Designing a nanobody against the KH-like domain of GTPase Der

The target, the KH-like domain of Der from Moorella thermoacetica: RRVATGTLNAVVREAVLLTPPPSVKGQEVKIYYATQVKVKPPTFVFFTNRPEGVHFSYQRYLENQLRQAFGFEGTPIRLIFRRGR

The starting nanobody: ELQLVESGGGLVQAGGSLTVSCAASGSISGIDLLGWSRQAPGKERELVAEIIGDDVTNYADTVKGRFTISRDNAKNTLYLQMNSLKPEDTAMYYCAAIKVGDTTNSAIDYWGQGTQVTVSG

Numbering runs sequentially along each chain, without an antibody scheme. The site centred on target strands carrying Tyr33, Thr35, Val37, Val45, Phe47 and Ile80, a largely hydrophobic surface bordered by positively charged Arg2, Lys38, Arg78, Arg82 and Arg85. All structures and binding outcomes here were computed, not measured. Each round altered the best nanobody so far, called the reference.

1. E50F/N58S/T104W/D109Q replaced four contacting residues: Glu50 hydrogen-bonded to target Thr35, Asn58 lay against target Thr5, the Thr104 backbone bonded to target Arg78, and Asp109 formed a salt bridge with target Arg82. The variant's predicted binding fell short of the reference. No reliable pose emerged; losing polar partners may have hurt, but no single change could be blamed.

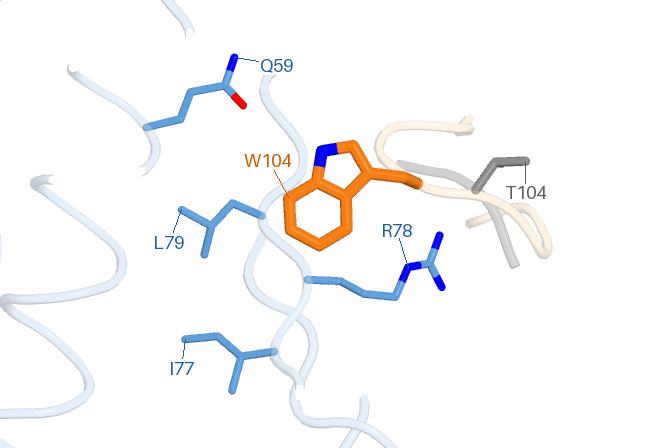
T104W near target Gln59, Ile77, Arg78 and Leu79, with the old side chain gray, the new orange and target residues blue. The close-ups each come from a single predicted structure, whose polar contacts are dashed; some don't hold up in repeat predictions, and the text doesn't count them.

2. T104W/N105T changed two CDR3 neighbours: Thr104, backbone-bonded to target Arg78, and Asn105, which grazed target Arg78, Leu79 and Ile80. Modelled recognition of the target was poorer. The nanobody could not be placed confidently, leaving the cause unclear.

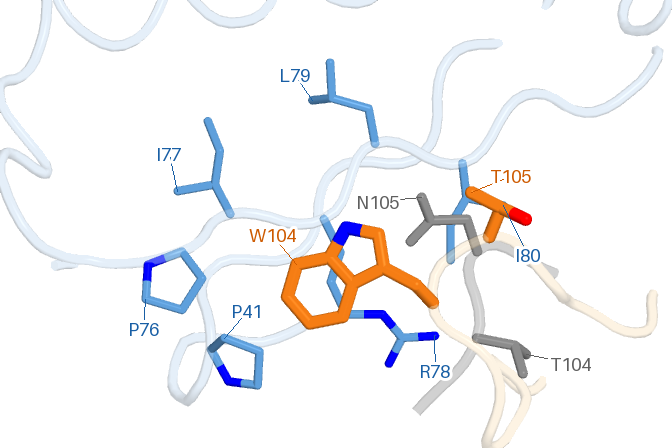
T104W/N105T near target Pro41 and Pro76 through Ile80.

3. D54W/I98L/G101T/S106D replaced Asp54, which lacked a steady partner; Ile98, against target Phe47; Gly101, backbone-bonded to target Arg78; and Ser106, brushing target Ile80. Predicted binding improved slightly, and this became the reference. Trp54 covered target Arg2, Val37, Lys38 and Val39, Leu98 reached target Val45 as well as Phe47, Thr101 kept the backbone bond, and Asp106 paired with target Arg82. Added burial and charge pairing probably shared the credit.

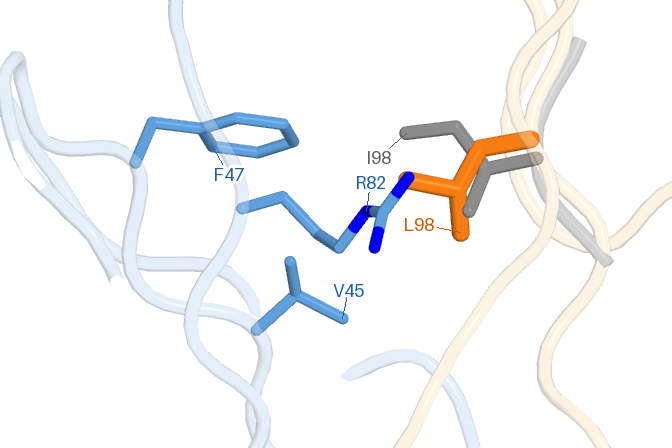
I98L near target Val45, Phe47 and Arg82.

4. D32Q/V56D/T101Y altered Asp32, salt-bridged to target Lys38; Val56, skimming target Arg2; and Thr101, backbone-bonded to target Arg78. Relative to the reference, the changes weakened the computed association. The pose was uncertain, though neutral glutamine cannot form a salt bridge, which may have contributed.

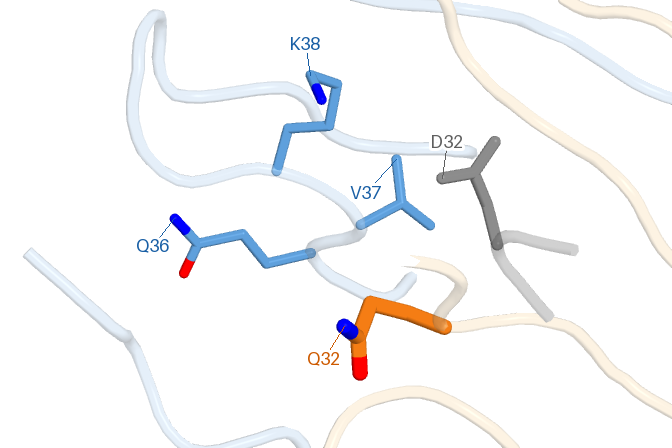
D32Q near target Gln36, Val37 and Lys38.

5. I52L/T104W changed Ile52, lightly touching target Thr5 and Thr35 through Val37, and Thr104, backbone-bonded to target Arg78. This binder was predicted to outbind the reference and replaced it. Leu52 remained peripheral, Trp104 settled against target Pro41, Ile77 and Arg78, and Asn58 gained a hydrogen bond to target Thr5. The broad indole ring plausibly helped by covering nonpolar surface, although rounds 1 and 2 suggested that any benefit depended on the surrounding sequence.

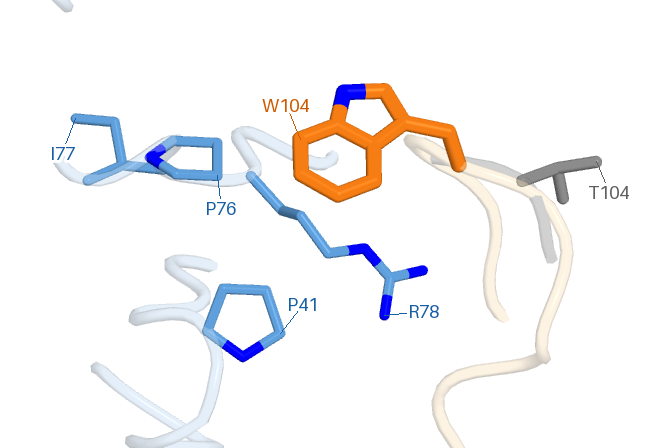
T104W near target Pro41, Pro76, Ile77 and Arg78.

6. N105V/A107V replaced Asn105, grazing target Arg78 through Ile80, and Ala107, which rested on target Ile80 and bonded to target Arg82 through its backbone. Introducing them lowered predicted binding sharply. Val107 contacted both of those residues, but binder Leu33 lost target Thr35 and Phe47. Extra bulk at 107 may have shifted the nanobody on the strands.

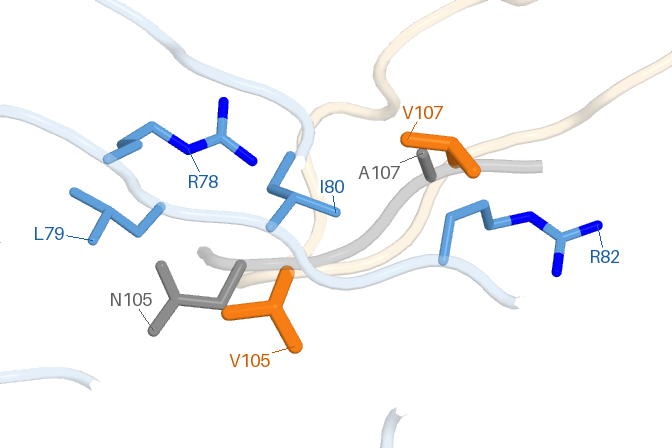
N105V/A107V near target Arg78, Leu79, Ile80 and Arg82.

7. T103D/N105M changed Thr103, backbone-bonded to target Arg78, and Asn105, brushing target Arg78 through Ile80. Computed binding paralleled the reference, which stayed. Asp103 kept the bond and Met105 made only glancing contact, suggesting that neither side chain contributed much.

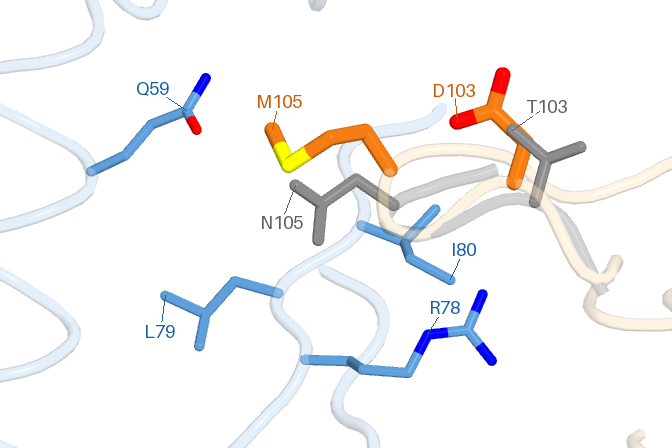
T103D/N105M near target Gln59, Arg78, Leu79 and Ile80.

8. W54D/W104T/I108T removed Trp54 from target Arg2 and Gln36 through Val39, removed Trp104 from target Pro41, Ile77 and Arg78, and replaced the unengaged Ile108. Predicted recognition was intact, and the reference stood. Asp54 formed a salt bridge with target Arg2 and the Thr104 backbone bonded to target Arg78, perhaps offsetting the lost aromatic packing.

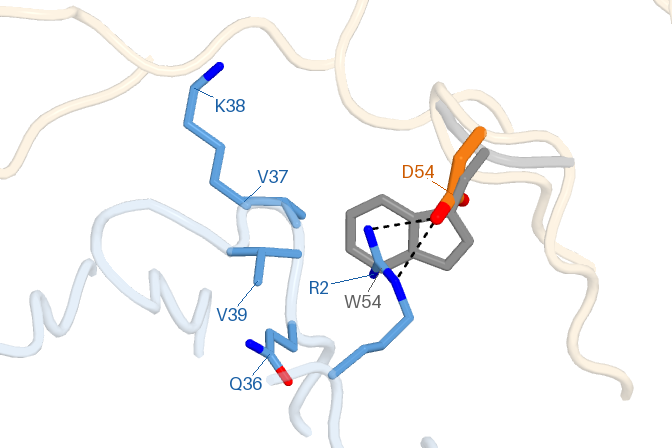
W54D near target Arg2 and Gln36 through Val39.

9. W54D/T101G/W104T took both tryptophans off the same patches and replaced Thr101, backbone-bonded to target Arg78. Modelled binding deteriorated slightly. Asp54 again paired with target Arg2, and Gly101 and Thr104 bonded to target Arg78, but binder Thr103 no longer did. Flexible glycine may have loosened the loop.

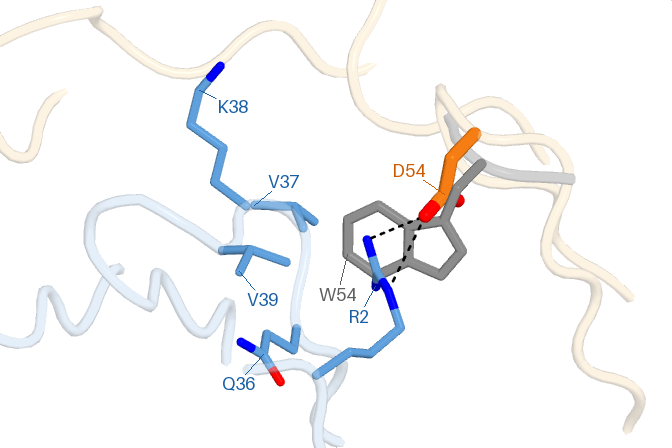
W54D beside target Arg2, Gln36, Val37, Lys38 and Val39.

10. V56I/L98I/I108T changed Leu98, lying on target Val45 and Phe47, and two residues without steady contacts. Together they weakened the predicted association. Ile56 reached target Arg2, but Ile98 missed target Val45, and binder Leu33 lost target Thr35 and Phe47. Isoleucine branches closer to the backbone than leucine and possibly fitted this patch less well.

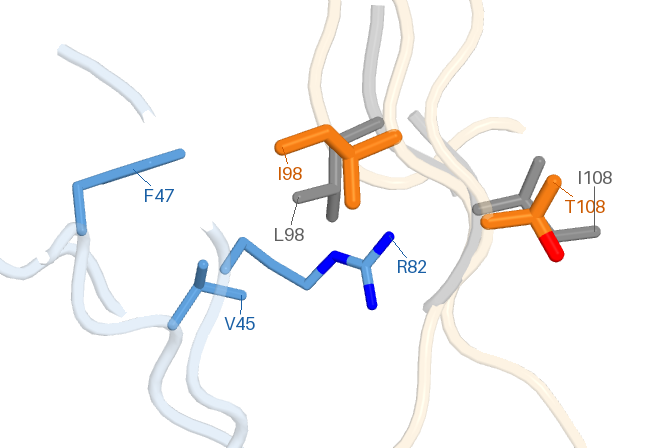
L98I/I108T near target Val45, Phe47 and Arg82.

11. W54Q/N105W replaced Trp54, covering target Arg2 and Gln36 through Val39, and Asn105, skimming target Arg78 through Ile80. This binder was predicted to fall far below the reference. No dependable pose resulted. Since losing Trp54 had been tolerated in round 8, crowding by Trp105 was a reasonable but unproven suspect.

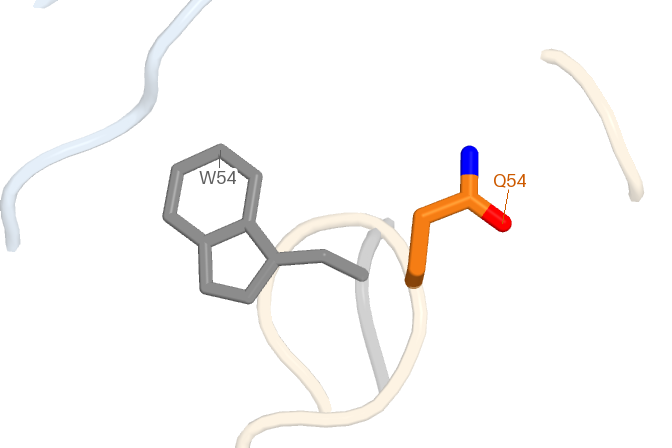
W54Q, with the old binder laid onto the new pose.

12. T103S/N105T altered Thr103, backbone-bonded to target Arg78, and Asn105, lightly touching target Arg78 through Ile80. Introducing them raised expected binding slightly, and both were carried forward. Their own contacts stayed the same, but Trp104 between them gained a backbone hydrogen bond to target Arg78, perhaps through a small adjustment of the loop.

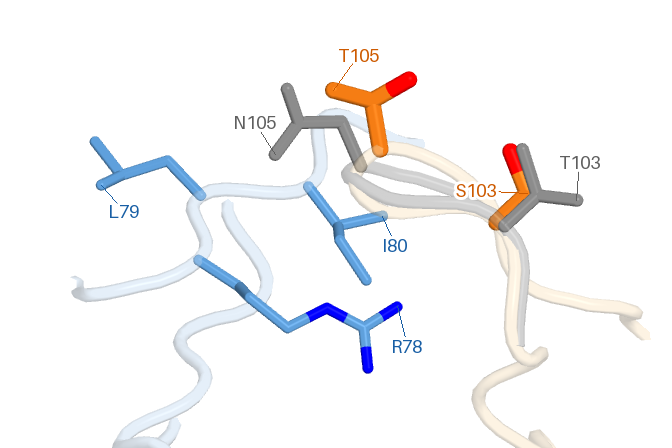
T103S/N105T near target Arg78, Leu79 and Ile80.

13. W54D/W104Y replaced Trp54, on the patch around target Val37, and Trp104, against target Pro41 and Pro76 through Arg78. Predicted binding was level with the reference, which was retained. Tyr104 lay against target Lys38, Pro41 and Arg78. New salt bridges, from Asp54 to target Arg2 and binder Glu44 to target Lys30, may have balanced lost backbone bonds to target Arg78.

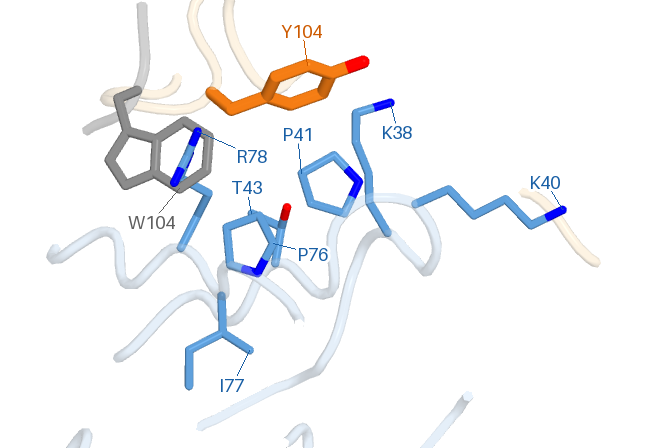
W104Y near target Lys38, Pro41, Pro76, Ile77 and Arg78.

14. W54D/T101S/W104T/D106S removed both tryptophans from their patches and changed Thr101, backbone-bonded to target Arg78, and Asp106, paired with target Arg82. Computed recognition was poorer. Asp54 found target Arg2, but Ser106 could not keep the salt bridge, and binder Leu98 lost target Phe47. Given the milder outcomes of rounds 8 and 9, the missing charge probably contributed.

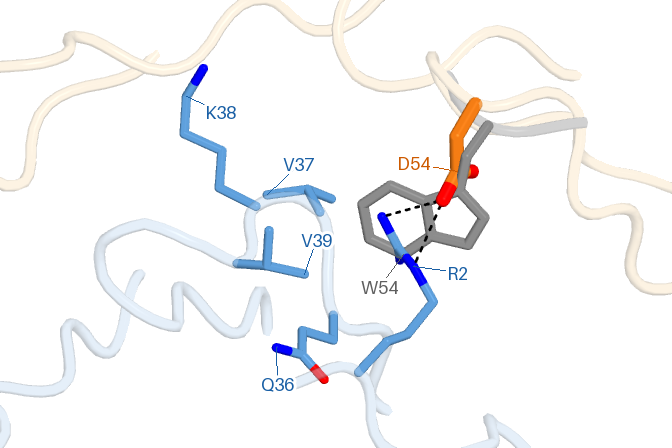
W54D with target Arg2 and Gln36 through Val39.

15. L33V/W54E/A107R changed Leu33, seated on target Thr35, Val37 and Phe47; Trp54, around target Val37; and Ala107, backbone-bonded to target Arg82. Predicted binding deteriorated greatly. Without a trustworthy pose the cause remained open, though valine has less reach than leucine, and Arg107 would bring bulk and like charge near target Arg82.

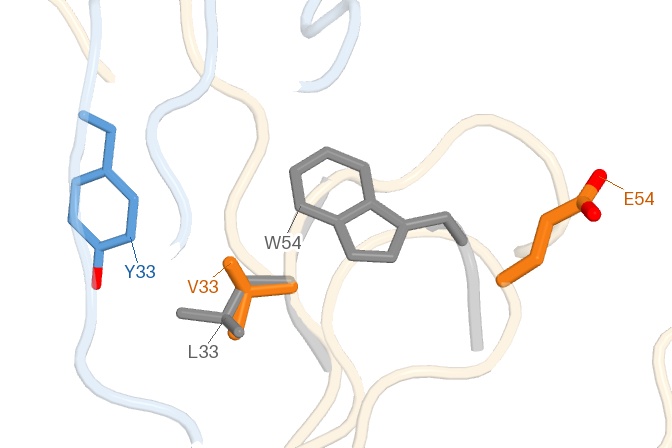
L33V/W54E with target Tyr33, the old binder laid onto the new pose.

16. D55G/V56D/I108T changed three residues with no steady hold on the target. They slightly strengthened the modelled association, and the variant became the reference. The new residues made no steady contacts either, so the contacts did not explain the gain.

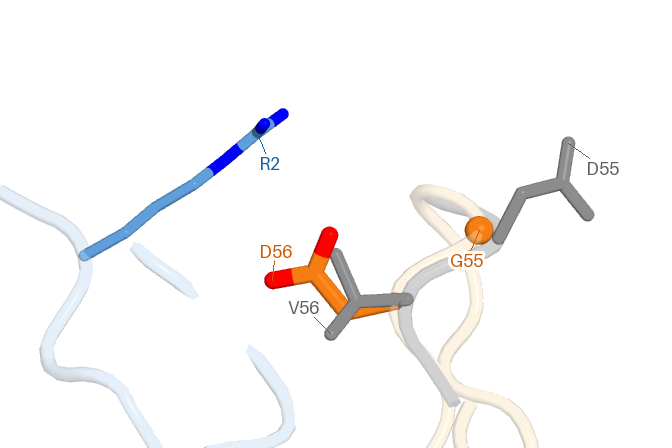
D55G/V56D near target Arg2.

17. W54H/A107L replaced Trp54, spanning target Arg2 and Gln36 through Val39, and Ala107, backbone-bonded to target Arg82. The binder greatly underperformed the reference in the prediction. His54 held only target Arg2. Leu107 reached target Val45, Ile80 and Arg82, but binder Leu33 lost target Thr35, Val37 and Phe47. As in round 6, bulk at 107 seemed to gain local contact at the expense of central packing.

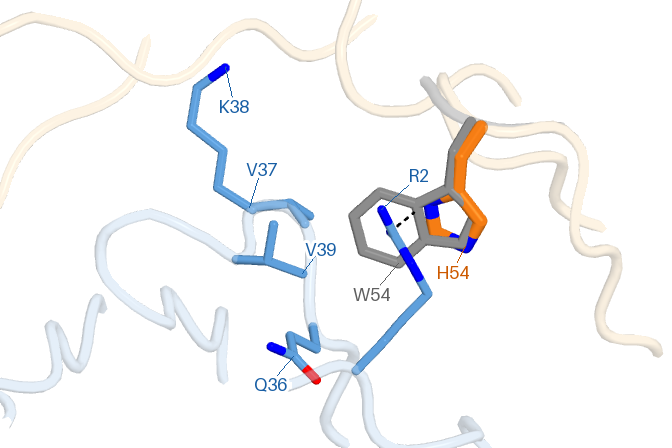
W54H near target Arg2 and Gln36 through Val39.

18. D32V/E50H replaced Asp32, salt-bridged to target Lys38, and Glu50, hydrogen-bonded to target Thr35. Predicted recognition was far poorer. Val32 touched target Val37 and Lys38, and His50 touched target Thr35, but both polar bonds vanished, along with the packing of binder Leu33. One or both acids probably helped position that leucine.

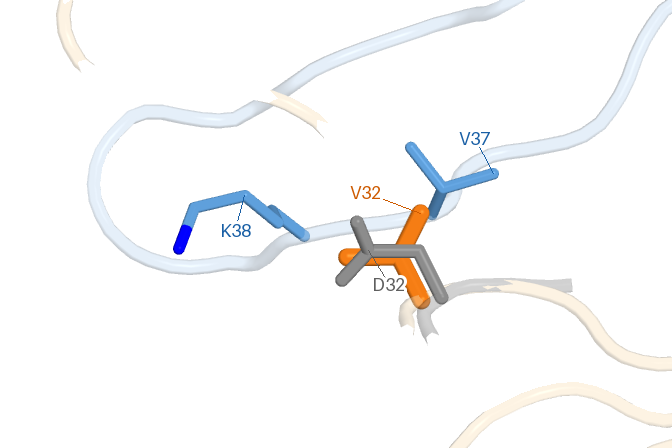
D32V near target Val37 and Lys38.

The best design came from round 16 and combined I52L/D54W/D55G/V56D/I98L/G101T/T103S/T104W/N105T/S106D/I108T. It was predicted to bind far better than the start, with a moderately confident interface.

Its sequence: ELQLVESGGGLVQAGGSLTVSCAASGSISGIDLLGWSRQAPGKERELVAEILGWGDTNYADTVKGRFTISRDNAKNTLYLQMNSLKPEDTAMYYCAALKVTDSWTDATDYWGQGTQVTVSG

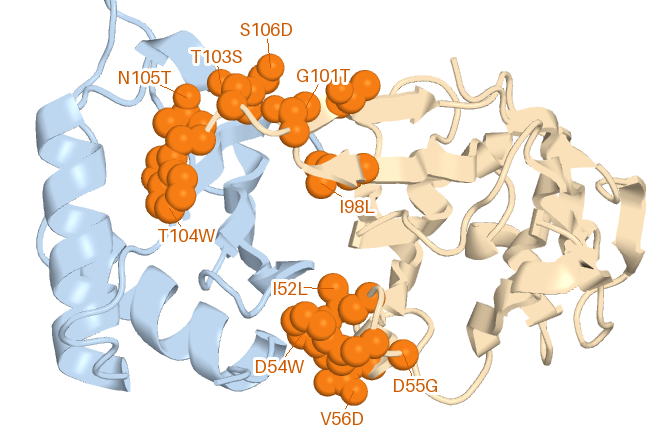
The final complex, with the target pale blue, the binder pale orange and side chains differing from the start as orange spheres.

The predictions favored a hydrophobic centre edged with acids. Binder Leu33 and Leu98 covered target Val37, Val45 and Phe47, and every pose that separated Leu33 from target Phe47 fared worse. Around them, Asp32 paired with target Lys38, Glu50 bonded to target Thr35, and Asp106 and Asp109 paired with target Arg82. The CDR3 backbone held target Arg78, with small polar side chains preferred at 101 and 103. Tryptophans at binder positions 54 and 104 added broad packing, although Asp54 with Tyr104 did about as well. The predictions argued for keeping binder Ala107 small, and against removing the acids at 32, 50, 106 and 109 or placing tryptophan at 105, though each of these changes was seen only alongside others.